# Tuning an antibody Fv against an Actinomycetes dehydrogenase protein

The target is a 3-hydroxyacyl-CoA dehydrogenase NAD-binding domain-containing protein from Actinomycetes, possibly just one domain of it.

Target sequence: MTEKECAVTVERVGVVGAGQMGAGIAEVCARAHVDVLVCEQTRELTTAGRARILRSLDRGVSSGKITERERDHAARRLRFTSDL

Starting Fv, with heavy chain (HC) and light chain (LC) each numbered sequentially: VH: DVQLQESGPSLVKPSQTLSLTCSVTGDVLLVYKLSWIRKFPGNRLEYMGYVYYDGDTFYNPSLKSRISITRDTSKNQYYLDLNSVTTEDTATYYCANEGLDYWGQGTLVTVSA VL: DIVLTQSPATLSVTPGNSVSLSCRASQSVDEVLHWYQQKSHESPRLLIKYAEERMSGIPSRFRGRGRGTRFRLSINSVETEDFGMYFCQQRKNELLTFGGGTKLEIK

Here is the predicted structure of the unmutated complex.
């Protein structure tokens, strides 16, 4: 008898701030197949945060930590907003 | 949806610097890394390198001493400088996004005396 | 550098017939092999990524297969708009490389 009948999974998370800590959290969650909404105060901050996260995923590919396909799938789970 | 467009001179003299601009419009937030690729006469494609939004770069080792790729994020523009050109640098030059699924139209640069 | 060798260099076909293009890598690129089409005076167009994934809007007559060092692009029932150059491209490392291309032309 498995316990799969009552499993609870995390499907979505919100991350406030995409500085170094927030970017790391967003990346880990997206790589774990969780939909991520990243919130920043301005459009400029969302642009910088998005670039930080995607560069970190790219470094994972070049270091062999993840594949290109895994990087693409993680990137697709990230959404960004500055609408507080 | 993003649009990329190369611009710059079509004729450069040997020993000069080839300088091109890639302008990004549309969904500019989709471009965090910009690549330059060239196609020689005879259909050989060569990856030249990239620059990230924060200025970090990678250059093809065959070009490393001559190439500089930069950007101006306030203008959504990316730049290619190739120093000390020879006739062997005659090619069509393209810019492309990280996934190489959006390309500019290409610009032919001829290196001739 | 990872060298990609495409064959044949030129492939002549009558519209309606099917063809298969070959790309061979000098070392394993896993599935990180992409196919591009380039028609005269146009930019390269990404057809297939990761060996087998068609891009949005690419007809189902295009099919990629392969992993490791041997890859093929099949075009079932070639149409007149399919003529042009086809390139394979690898992204296993930061120095991206392209195959020498296969020219698909009308017989």
């Amino acid at each position: 008898m498995t316990e799969k009948e009552c499993a609870v999974t995390v499907e979505r998370v919100g991350v406030v701030g995409a500085g170094q800590m927030g970017a790391g959290i967003a990346e880990v969650c997206a790589r774990a197949h969780v939909d991520v909404l990243v919130c920043e105060q301005t459009r400029e901050l969302t642009t910088a945060g998005r670039a930080r996260i995607l560069r970190s995923l790219d470094r994972g590919v070049s270091s062999g930590k993840i594949t290109e396909r895994e990087r693409d799938h993680a990137a697709r789970r990230l959404r960004f907003t500055s609408d507080l | 949806d993003v649009q990329l467009q190369e611009s710059g001179p079509s004729l450069v003299k040997p020993s000069q610097t080839l300088s091109l601009t890639c302008s990004v419009t549309g969904d500019v937030l989709l471009v965090y890394k910009l690549s330059w690729i060239r196609k020689f006469p005879g259909n050989r494609l060569e990856y030249m390198g990239y620059v990230y939004y924060d200025g970090d770069t990678f250059y093809n080792p065959s070009l490393k001493s001559r190439i500089s790729i930069t950007r101006d994020t306030s203008k959504n523009q990316y730049y290619l400088d190739l120093n000390s050109v020879t006739t062997e640098d005659t090619a069509t030059y393209y810019c492309a996004n990280e996934g190489l699924d959006y390309w500019g139209q290409g610009t032919l640069v001829t290196v001739s005396a | 550098d990872i060298v990609l060798t495409q064959s044949p260099a030129t492939l002549s076909v009558t519209p309606g017939n099917s063809v298969s293009l070959s790309c061979r890598a000098s070392q394993s690129v896993d599935e990180v092999l992409h196919w591009y089409q380039q028609k005269s005076h146009e930019s390269p167009r990404l057809l297939i990524k990761y060996a087998e994934e068609r891009m949005s809007g690419i007809p189902s007559r295009f099919r990629g297969r392969g992993r490791g060092t041997r890859f093929r692009l099949s075009i079932n029932s070639v149409e007149t708009e399919d003529f042009g150059m086809y390139f394979c491209q690898q992204r296993k490392n930061e120095l991206l490389t392209f195959g020498g291309g296969t020219k698909l032309e009308i017989k």

All structures and binding changes here are predicted rather than measured, and reflect how a model rates each variant's interface.

## 1. HC Asp54→Gln

What happens when HC Asp54→Gln puts a longer, neutral side chain in CDR-H2?

Result: The mutant far outperforms the starting design in silico and becomes the incumbent, the design that subsequent swaps build on. Aspartate forms a salt bridge with target Arg55. Glutamine gives that up but still rests against the arginine, and it reaches target Ala51, touching it and hydrogen bonding to its backbone. HC Leu29 and HC Tyr53 also gain packing, so a closer fit along this helix probably outweighs the lost charge pair.

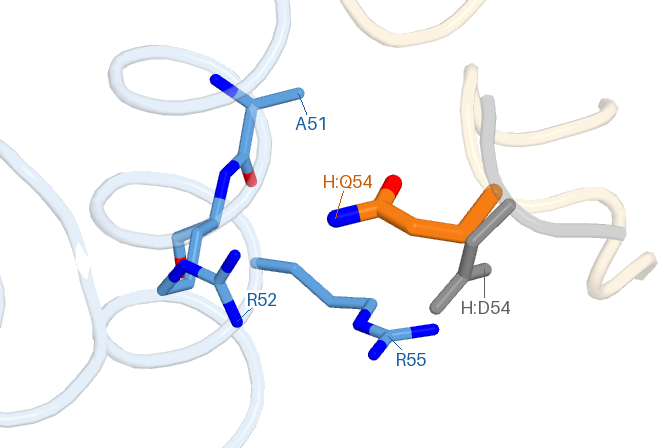
HC Asp54→Gln near target Ala51, Arg52 and Arg55, with the old side chain gray, the new one orange and target residues blue. These views use one predicted model apiece and draw its polar contacts as dashes; the text follows the consensus of the predictions, so the two can differ.

## 2. HC Leu30→Tyr + HC Tyr52→Glu

How does the Fv fare with HC Leu30→Tyr + HC Tyr52→Glu, in CDR-H1 and CDR-H2?

Result: It underperforms in silico, and the incumbent stays. HC position 30 only grazes target Arg50 with either residue. HC Tyr52 lies against target Arg55 and Asp58 and hydrogen bonds to the latter, whereas glutamate offers just a salt bridge to the arginine. HC Gln54 also loses its backbone bond. Removing the ring is the likelier cause, though the swaps are not separated.

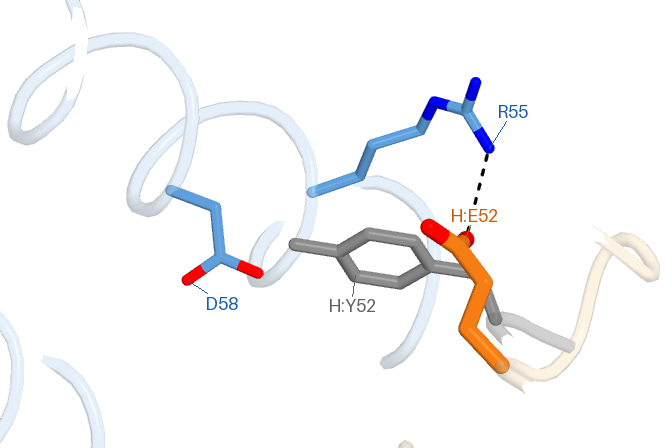
HC Tyr52→Glu beside target Arg55 and Asp58.

## 3. HC Tyr52→Ile + HC Tyr53→Asn

What follows when HC Tyr52→Ile + HC Tyr53→Asn replaces neighboring rings in CDR-H2?

Result: The pair underperforms badly in silico and is dropped. Isoleucine only brushes target Arg55 and cannot hydrogen bond to target Asp58. HC Tyr53 covers target Thr47, Ala48 and Ala51, while asparagine hardly reaches the threonine. Alanines leave a helix surface open to a broad ring, so both swaps plausibly remove useful packing.

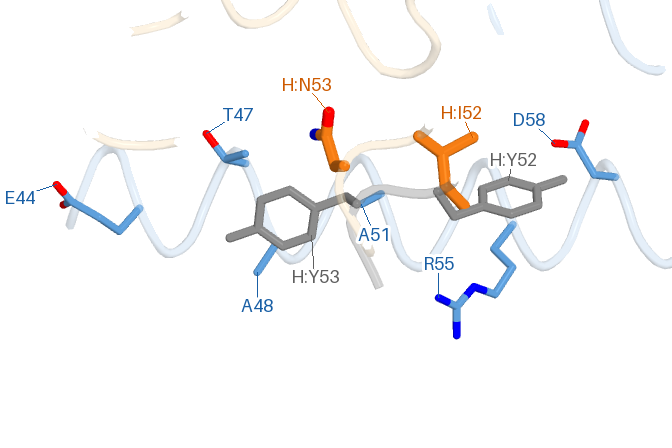
HC Tyr52→Ile + HC Tyr53→Asn with target Thr47, Ala48, Ala51, Arg55 and Asp58.

## 4. HC Leu29→Asp

What does a negative charge in CDR-H1 do, introduced by HC Leu29→Asp?

Result: The mutant roughly ties the incumbent in silico and is not kept. Leucine contacts target Thr46, Thr47 and Arg50. Aspartate packs only against target Thr47 but adds a hydrogen bond to it, and the backbone bond to target Arg50 survives. The new polar contact may offset the lost packing.

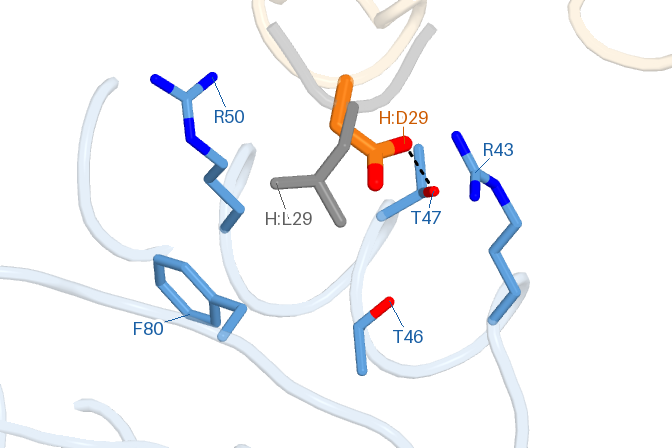
HC Leu29→Asp among target Thr46, Thr47 and Arg50.

## 5. HC Asp27→Asn + HC Tyr32→Leu

How does CDR-H1 respond to HC Asp27→Asn + HC Tyr32→Leu?

Result: This mutant underperforms by a wide margin in silico and is discarded. In the incumbent, HC Asp27 pairs with target Arg43. HC Tyr32 sits against target Ala51, Leu54 and Asp58 and hydrogen bonds to target Asp58 and Arg71. The swaps remove the charge, ring and hydroxyl suited to those contacts. The model cannot place the mutant reliably, and either swap could be responsible.

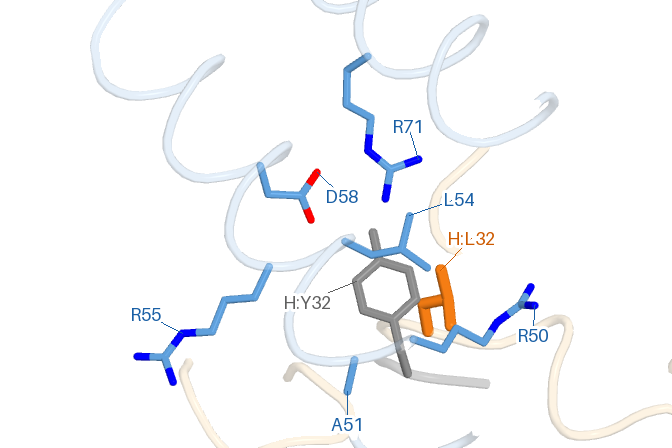
HC Tyr32→Leu with target Ala51, Leu54, Asp58 and Arg71.

## 6. HC Tyr32→Gln

What about a polar side chain at that site, with HC Tyr32→Gln alone?

Result: It greatly underperforms in silico, leaving the incumbent in place. No dependable binding arrangement emerges, so glutamine's contacts are unknown. An amide can make hydrogen bonds, but it probably cannot replace a rigid ring that lies on target Ala51 and Leu54 while holding a hydroxyl near target Asp58.

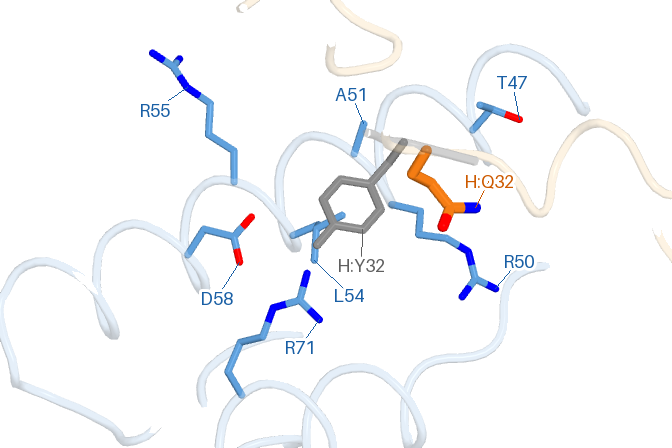
HC Tyr32→Gln with target Ala51, Leu54, Asp58 and Arg71.

## 7. HC Leu29→Pro

What comes of restricting the CDR-H1 backbone with HC Leu29→Pro?

Result: Performance is about level in silico, and the incumbent stays. Proline keeps leucine's contact with target Thr47 and the backbone bond to target Arg50, but sheds the other packing. Next door, HC Leu30 gains a backbone bond to that arginine. As with aspartate, the site seems tolerant of different side chains.

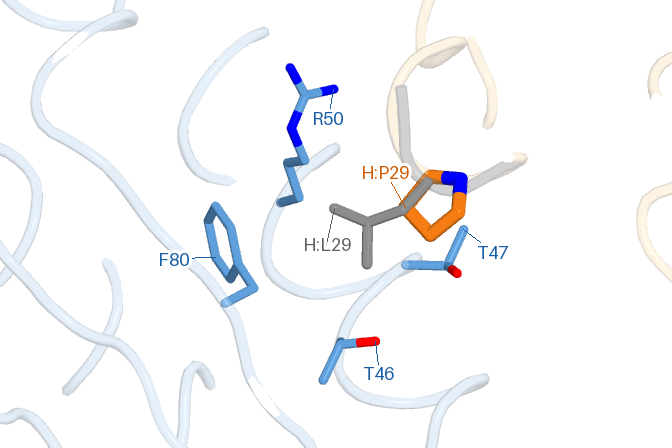
HC Leu29→Pro near target Thr46, Thr47, Arg50 and Phe80.

## 8. HC Val31→Ile + HC Tyr53→Pro

Where does HC Val31→Ile + HC Tyr53→Pro leave the design?

Result: It underperforms sharply in silico, so neither swap is kept. HC position 31, in CDR-H1, skims target Arg50 before and after. Proline makes no lasting contact where HC Tyr53 covers target Thr47, Ala48 and Ala51, and both HC Leu29 and HC Tyr32 lose some packing. The missing ring or an altered loop shape may be the cause, although isoleucine could contribute.

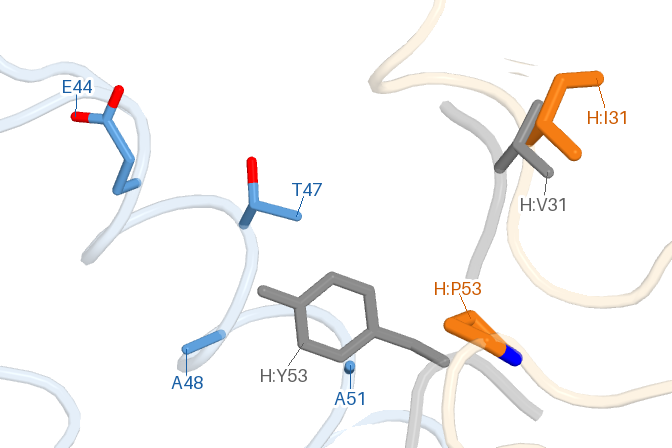
HC Val31→Ile + HC Tyr53→Pro with target Thr47, Ala48 and Ala51.

## 9. HC Val28→Tyr

Does a larger CDR-H1 side chain, from HC Val28→Tyr, change the prediction?

Result: The mutant about matches the incumbent in silico and is set aside. Valine scarcely reaches target Arg43, while tyrosine rests against it. Meanwhile HC Leu29 loses its contact with target Thr46, so the gain and loss may cancel.

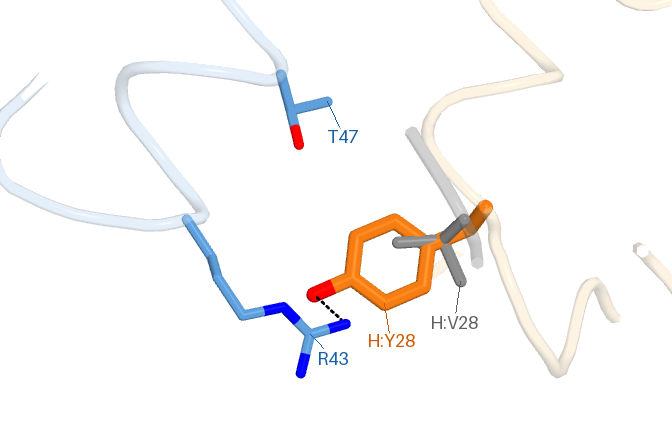
HC Val28→Tyr beside target Arg43 and Thr47.

## 10. HC Gln54→Asn

What happens when HC Gln54→Asn shortens the CDR-H2 amide by one carbon?

Result: Asparagine underperforms in silico, and glutamine stays. The packing and backbone hydrogen bond at target Ala51 disappear, leaving a glancing contact with target Arg55. Since the similarly short aspartate also trails glutamine, reach appears to matter here, beyond simply removing a charge.

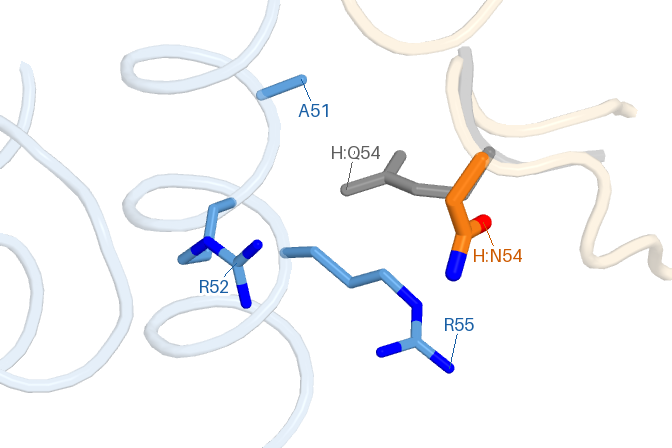
HC Gln54→Asn near target Ala51, Arg52 and Arg55.

## 11. HC Gly99→Asp

What is the effect of adding an acid to CDR-H3 through HC Gly99→Asp?

Result: The mutant outperforms in silico and becomes the incumbent, carrying HC Gln54 with it. Glycine has no consistent target contact, whereas aspartate forms a salt bridge with target Arg71. Neighboring HC Glu98 gains a bridge to target Arg50 and no longer sits near the like charge of target Asp58. Better charge pairing plausibly outweighs the loss of HC Tyr32's hydrogen bond to target Arg71.

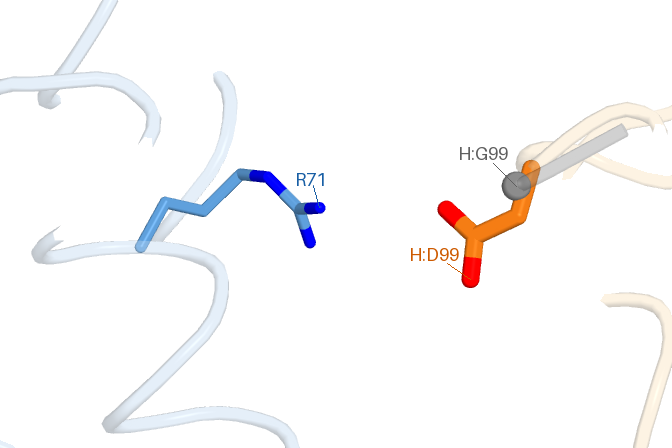
HC Gly99→Asp beside target Arg71.

## 12. LC Tyr50→His

How does a smaller ring perform in CDR-L2, with LC Tyr50→His?

Result: Histidine underperforms in silico and is not adopted. It still lies against target Glu68, Arg69 and Asp72, but lacks tyrosine's hydrogen bond to the glutamate. LC Glu53 also loses its salt bridge to target Arg69, and HC Asp99 ends up near the like charge of target Glu68. Packing alone seems insufficient to maintain this polar network.

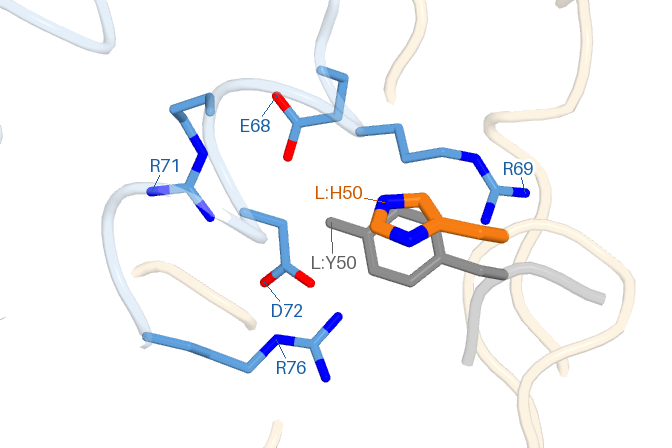
LC Tyr50→His with target Glu68, Arg69 and Asp72.

## 13. LC Glu31→Asn

What does LC Glu31→Asn, a shorter and neutral residue in CDR-L1, do?

Result: In silico it underperforms heavily, so the incumbent stands. Glutamate lies along target Arg69 and forms a salt bridge with it, which asparagine cannot do. That pairing may be an important anchor, but the mutant's placement is too uncertain to show its contacts.

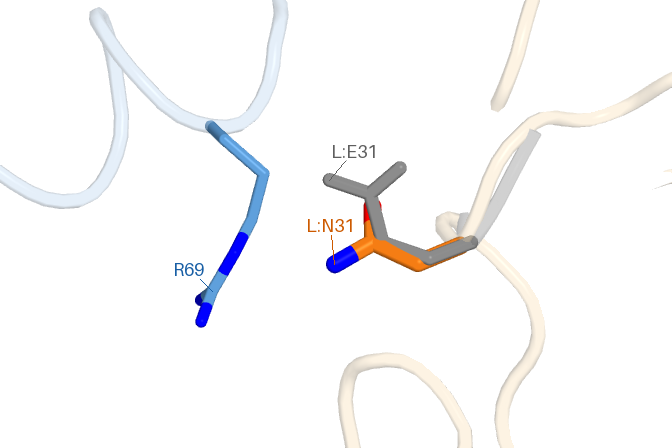
LC Glu31→Asn near target Arg69, with the mutant overlaid on the incumbent's pose.

## 14. HC Gln54→Phe + LC Glu53→Asp

What results from changing both CDR-H2 and CDR-L2 with HC Gln54→Phe + LC Glu53→Asp?

Result: The combination underperforms in silico and is dropped. Phenylalanine spreads over target Ala48, Ala51, Arg52 and Arg55 but cannot make glutamine's hydrogen bond to the target backbone. LC Glu53 bridges target Arg69 and Arg76, while the shorter aspartate holds only the former. Either lost polar contact could explain why broader packing brings no net benefit.

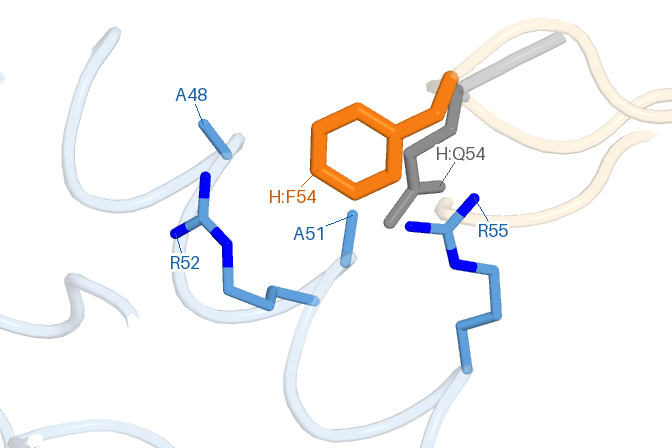
HC Gln54→Phe with target Ala48, Ala51, Arg52 and Arg55.

## 15. HC Tyr32→Met

How does a flexible, hydrophobic side chain fare in HC Tyr32→Met?

Result: The mutant underperforms severely in silico, and tyrosine stays. Methionine settles against target Thr47, Arg50 and Ala51, abandoning target Leu54 and Asp58. HC Leu29 and HC Tyr52 lose contacts too. Together with the glutamine and leucine mutants, this suggests that the site favors tyrosine's combination of ring and hydroxyl.

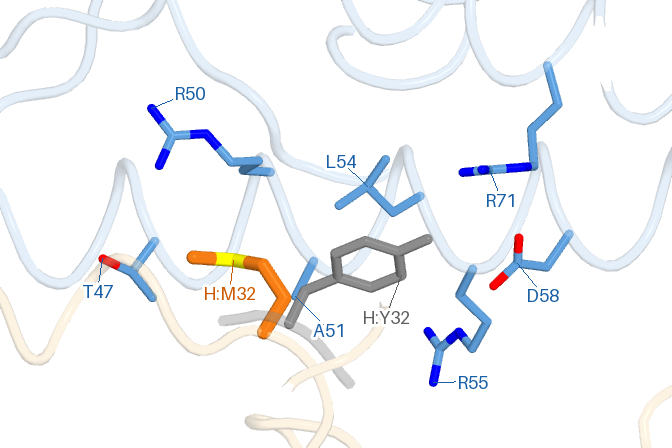
HC Tyr32→Met among target Thr47, Arg50, Ala51, Leu54 and Asp58.

## 16. HC Tyr53→Asn

What does HC Tyr53→Asn do on its own?

Result: It underperforms in silico and is not retained. The ring's coverage of target Thr47, Ala48 and Ala51 shrinks to a faint touch on the last, and HC Gln54 loses its hold on that alanine. The tyrosine therefore appears both to pack against the helix and to help position its neighbor.

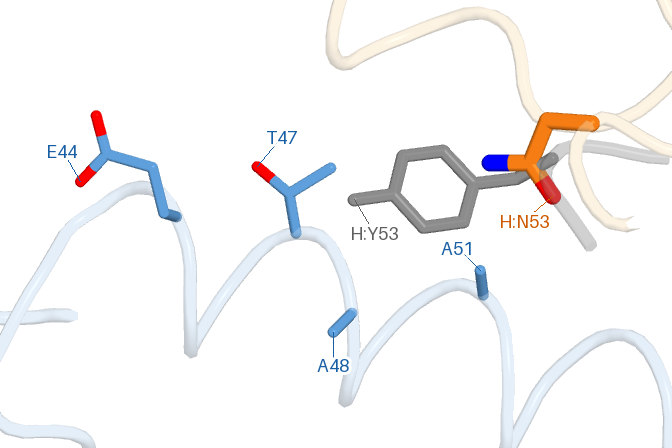
HC Tyr53→Asn near target Thr47, Ala48 and Ala51.

## 17. HC Leu29→Ile + LC Tyr50→Arg

What happens with HC Leu29→Ile + LC Tyr50→Arg, a change of branching plus a positive charge?

Result: The pair underperforms by a long way in silico, and the incumbent remains. HC Leu29 contacts target Thr46 and Thr47, and LC Tyr50 lies across target Glu68, Arg69 and Asp72. The mutant yields no trustworthy structure for comparison. Earlier tolerance at HC position 29 points toward the new arginine, perhaps repelled by target Arg69, but neither swap is tested alone.

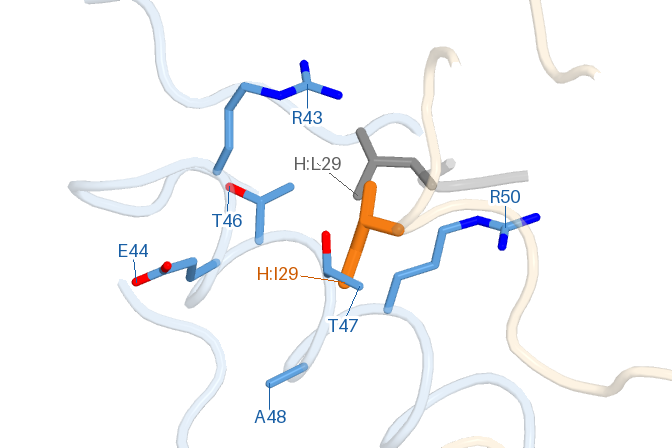
HC Leu29→Ile near target Thr46, Thr47 and Arg50, with the mutant overlaid on the incumbent's pose.

## 18. HC Val28→Tyr + HC Leu29→Pro

What do the adjacent CDR-H1 swaps HC Val28→Tyr + HC Leu29→Pro do together?

Result: They outperform the incumbent in silico, and both are kept. Where valine has no stable contact, tyrosine lies against target Arg43 and Glu44. Proline loses leucine's backbone bond but extends its packing from target Thr46 and Thr47 to target Arg50 and Phe80. HC Leu30 adds a backbone bond to target Thr47. Each swap is about neutral alone, so they may cooperate in seating the loop. However, those single mutants lack HC Asp99, which could also matter.

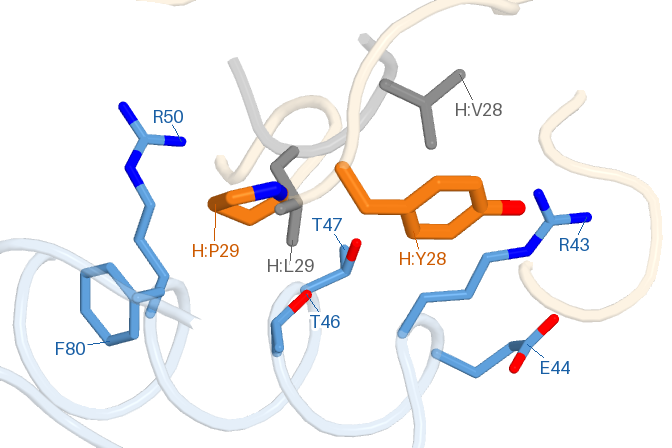
HC Val28→Tyr + HC Leu29→Pro with target Arg43, Glu44, Thr46, Thr47, Arg50 and Phe80.

## The final design and what the predictions favor

The best design carries HC Val28→Tyr + HC Leu29→Pro + HC Asp54→Gln + HC Gly99→Asp. It far outperforms the starting Fv in silico, and its interface is confidently predicted.

Final sequence: VH: DVQLQESGPSLVKPSQTLSLTCSVTGDYPLVYKLSWIRKFPGNRLEYMGYVYYQGDTFYNPSLKSRISITRDTSKNQYYLDLNSVTTEDTATYYCANEDLDYWGQGTLVTVSA VL: DIVLTQSPATLSVTPGNSVSLSCRASQSVDEVLHWYQQKSHESPRLLIKYAEERMSGIPSRFRGRGRGTRFRLSINSVETEDFGMYFCQQRKNELLTFGGGTKLEIK

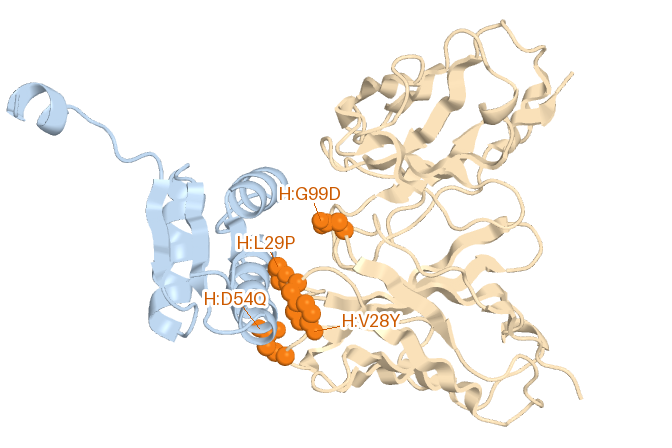
The whole final complex, with the target pale blue, the binder pale orange and side chains that differ from the start as orange spheres.

Along the target helix from Arg43 to Asp58, the predictions favor tyrosines at HC positions 32, 52 and 53. All supply flat packing, and the first two hydrogen bond to target Asp58. HC position 54 does best with glutamine, which is long enough to bond to the backbone of target Ala51. HC positions 28 and 29 are more permissive, with tyrosine and proline favored as a pair.

The target's charged residues call for complementary partners. In the final model, HC Asp56 meets target Arg55, HC Glu98 meets target Arg50, and HC Lys33 meets target Asp58. LC Glu31 and LC Glu53 share target Arg69, beside LC Tyr50 and its hydrogen bond to target Glu68. Aspartate is also favored at HC position 99, although its bridge to target Arg71 is not evident in the final model.

The predictions argue against replacing the central tyrosines, shortening HC Gln54, or exchanging LC Glu31 for a short, neutral residue. They favor adding charge pairs and packing where the existing rings and their main contacts can stay in place.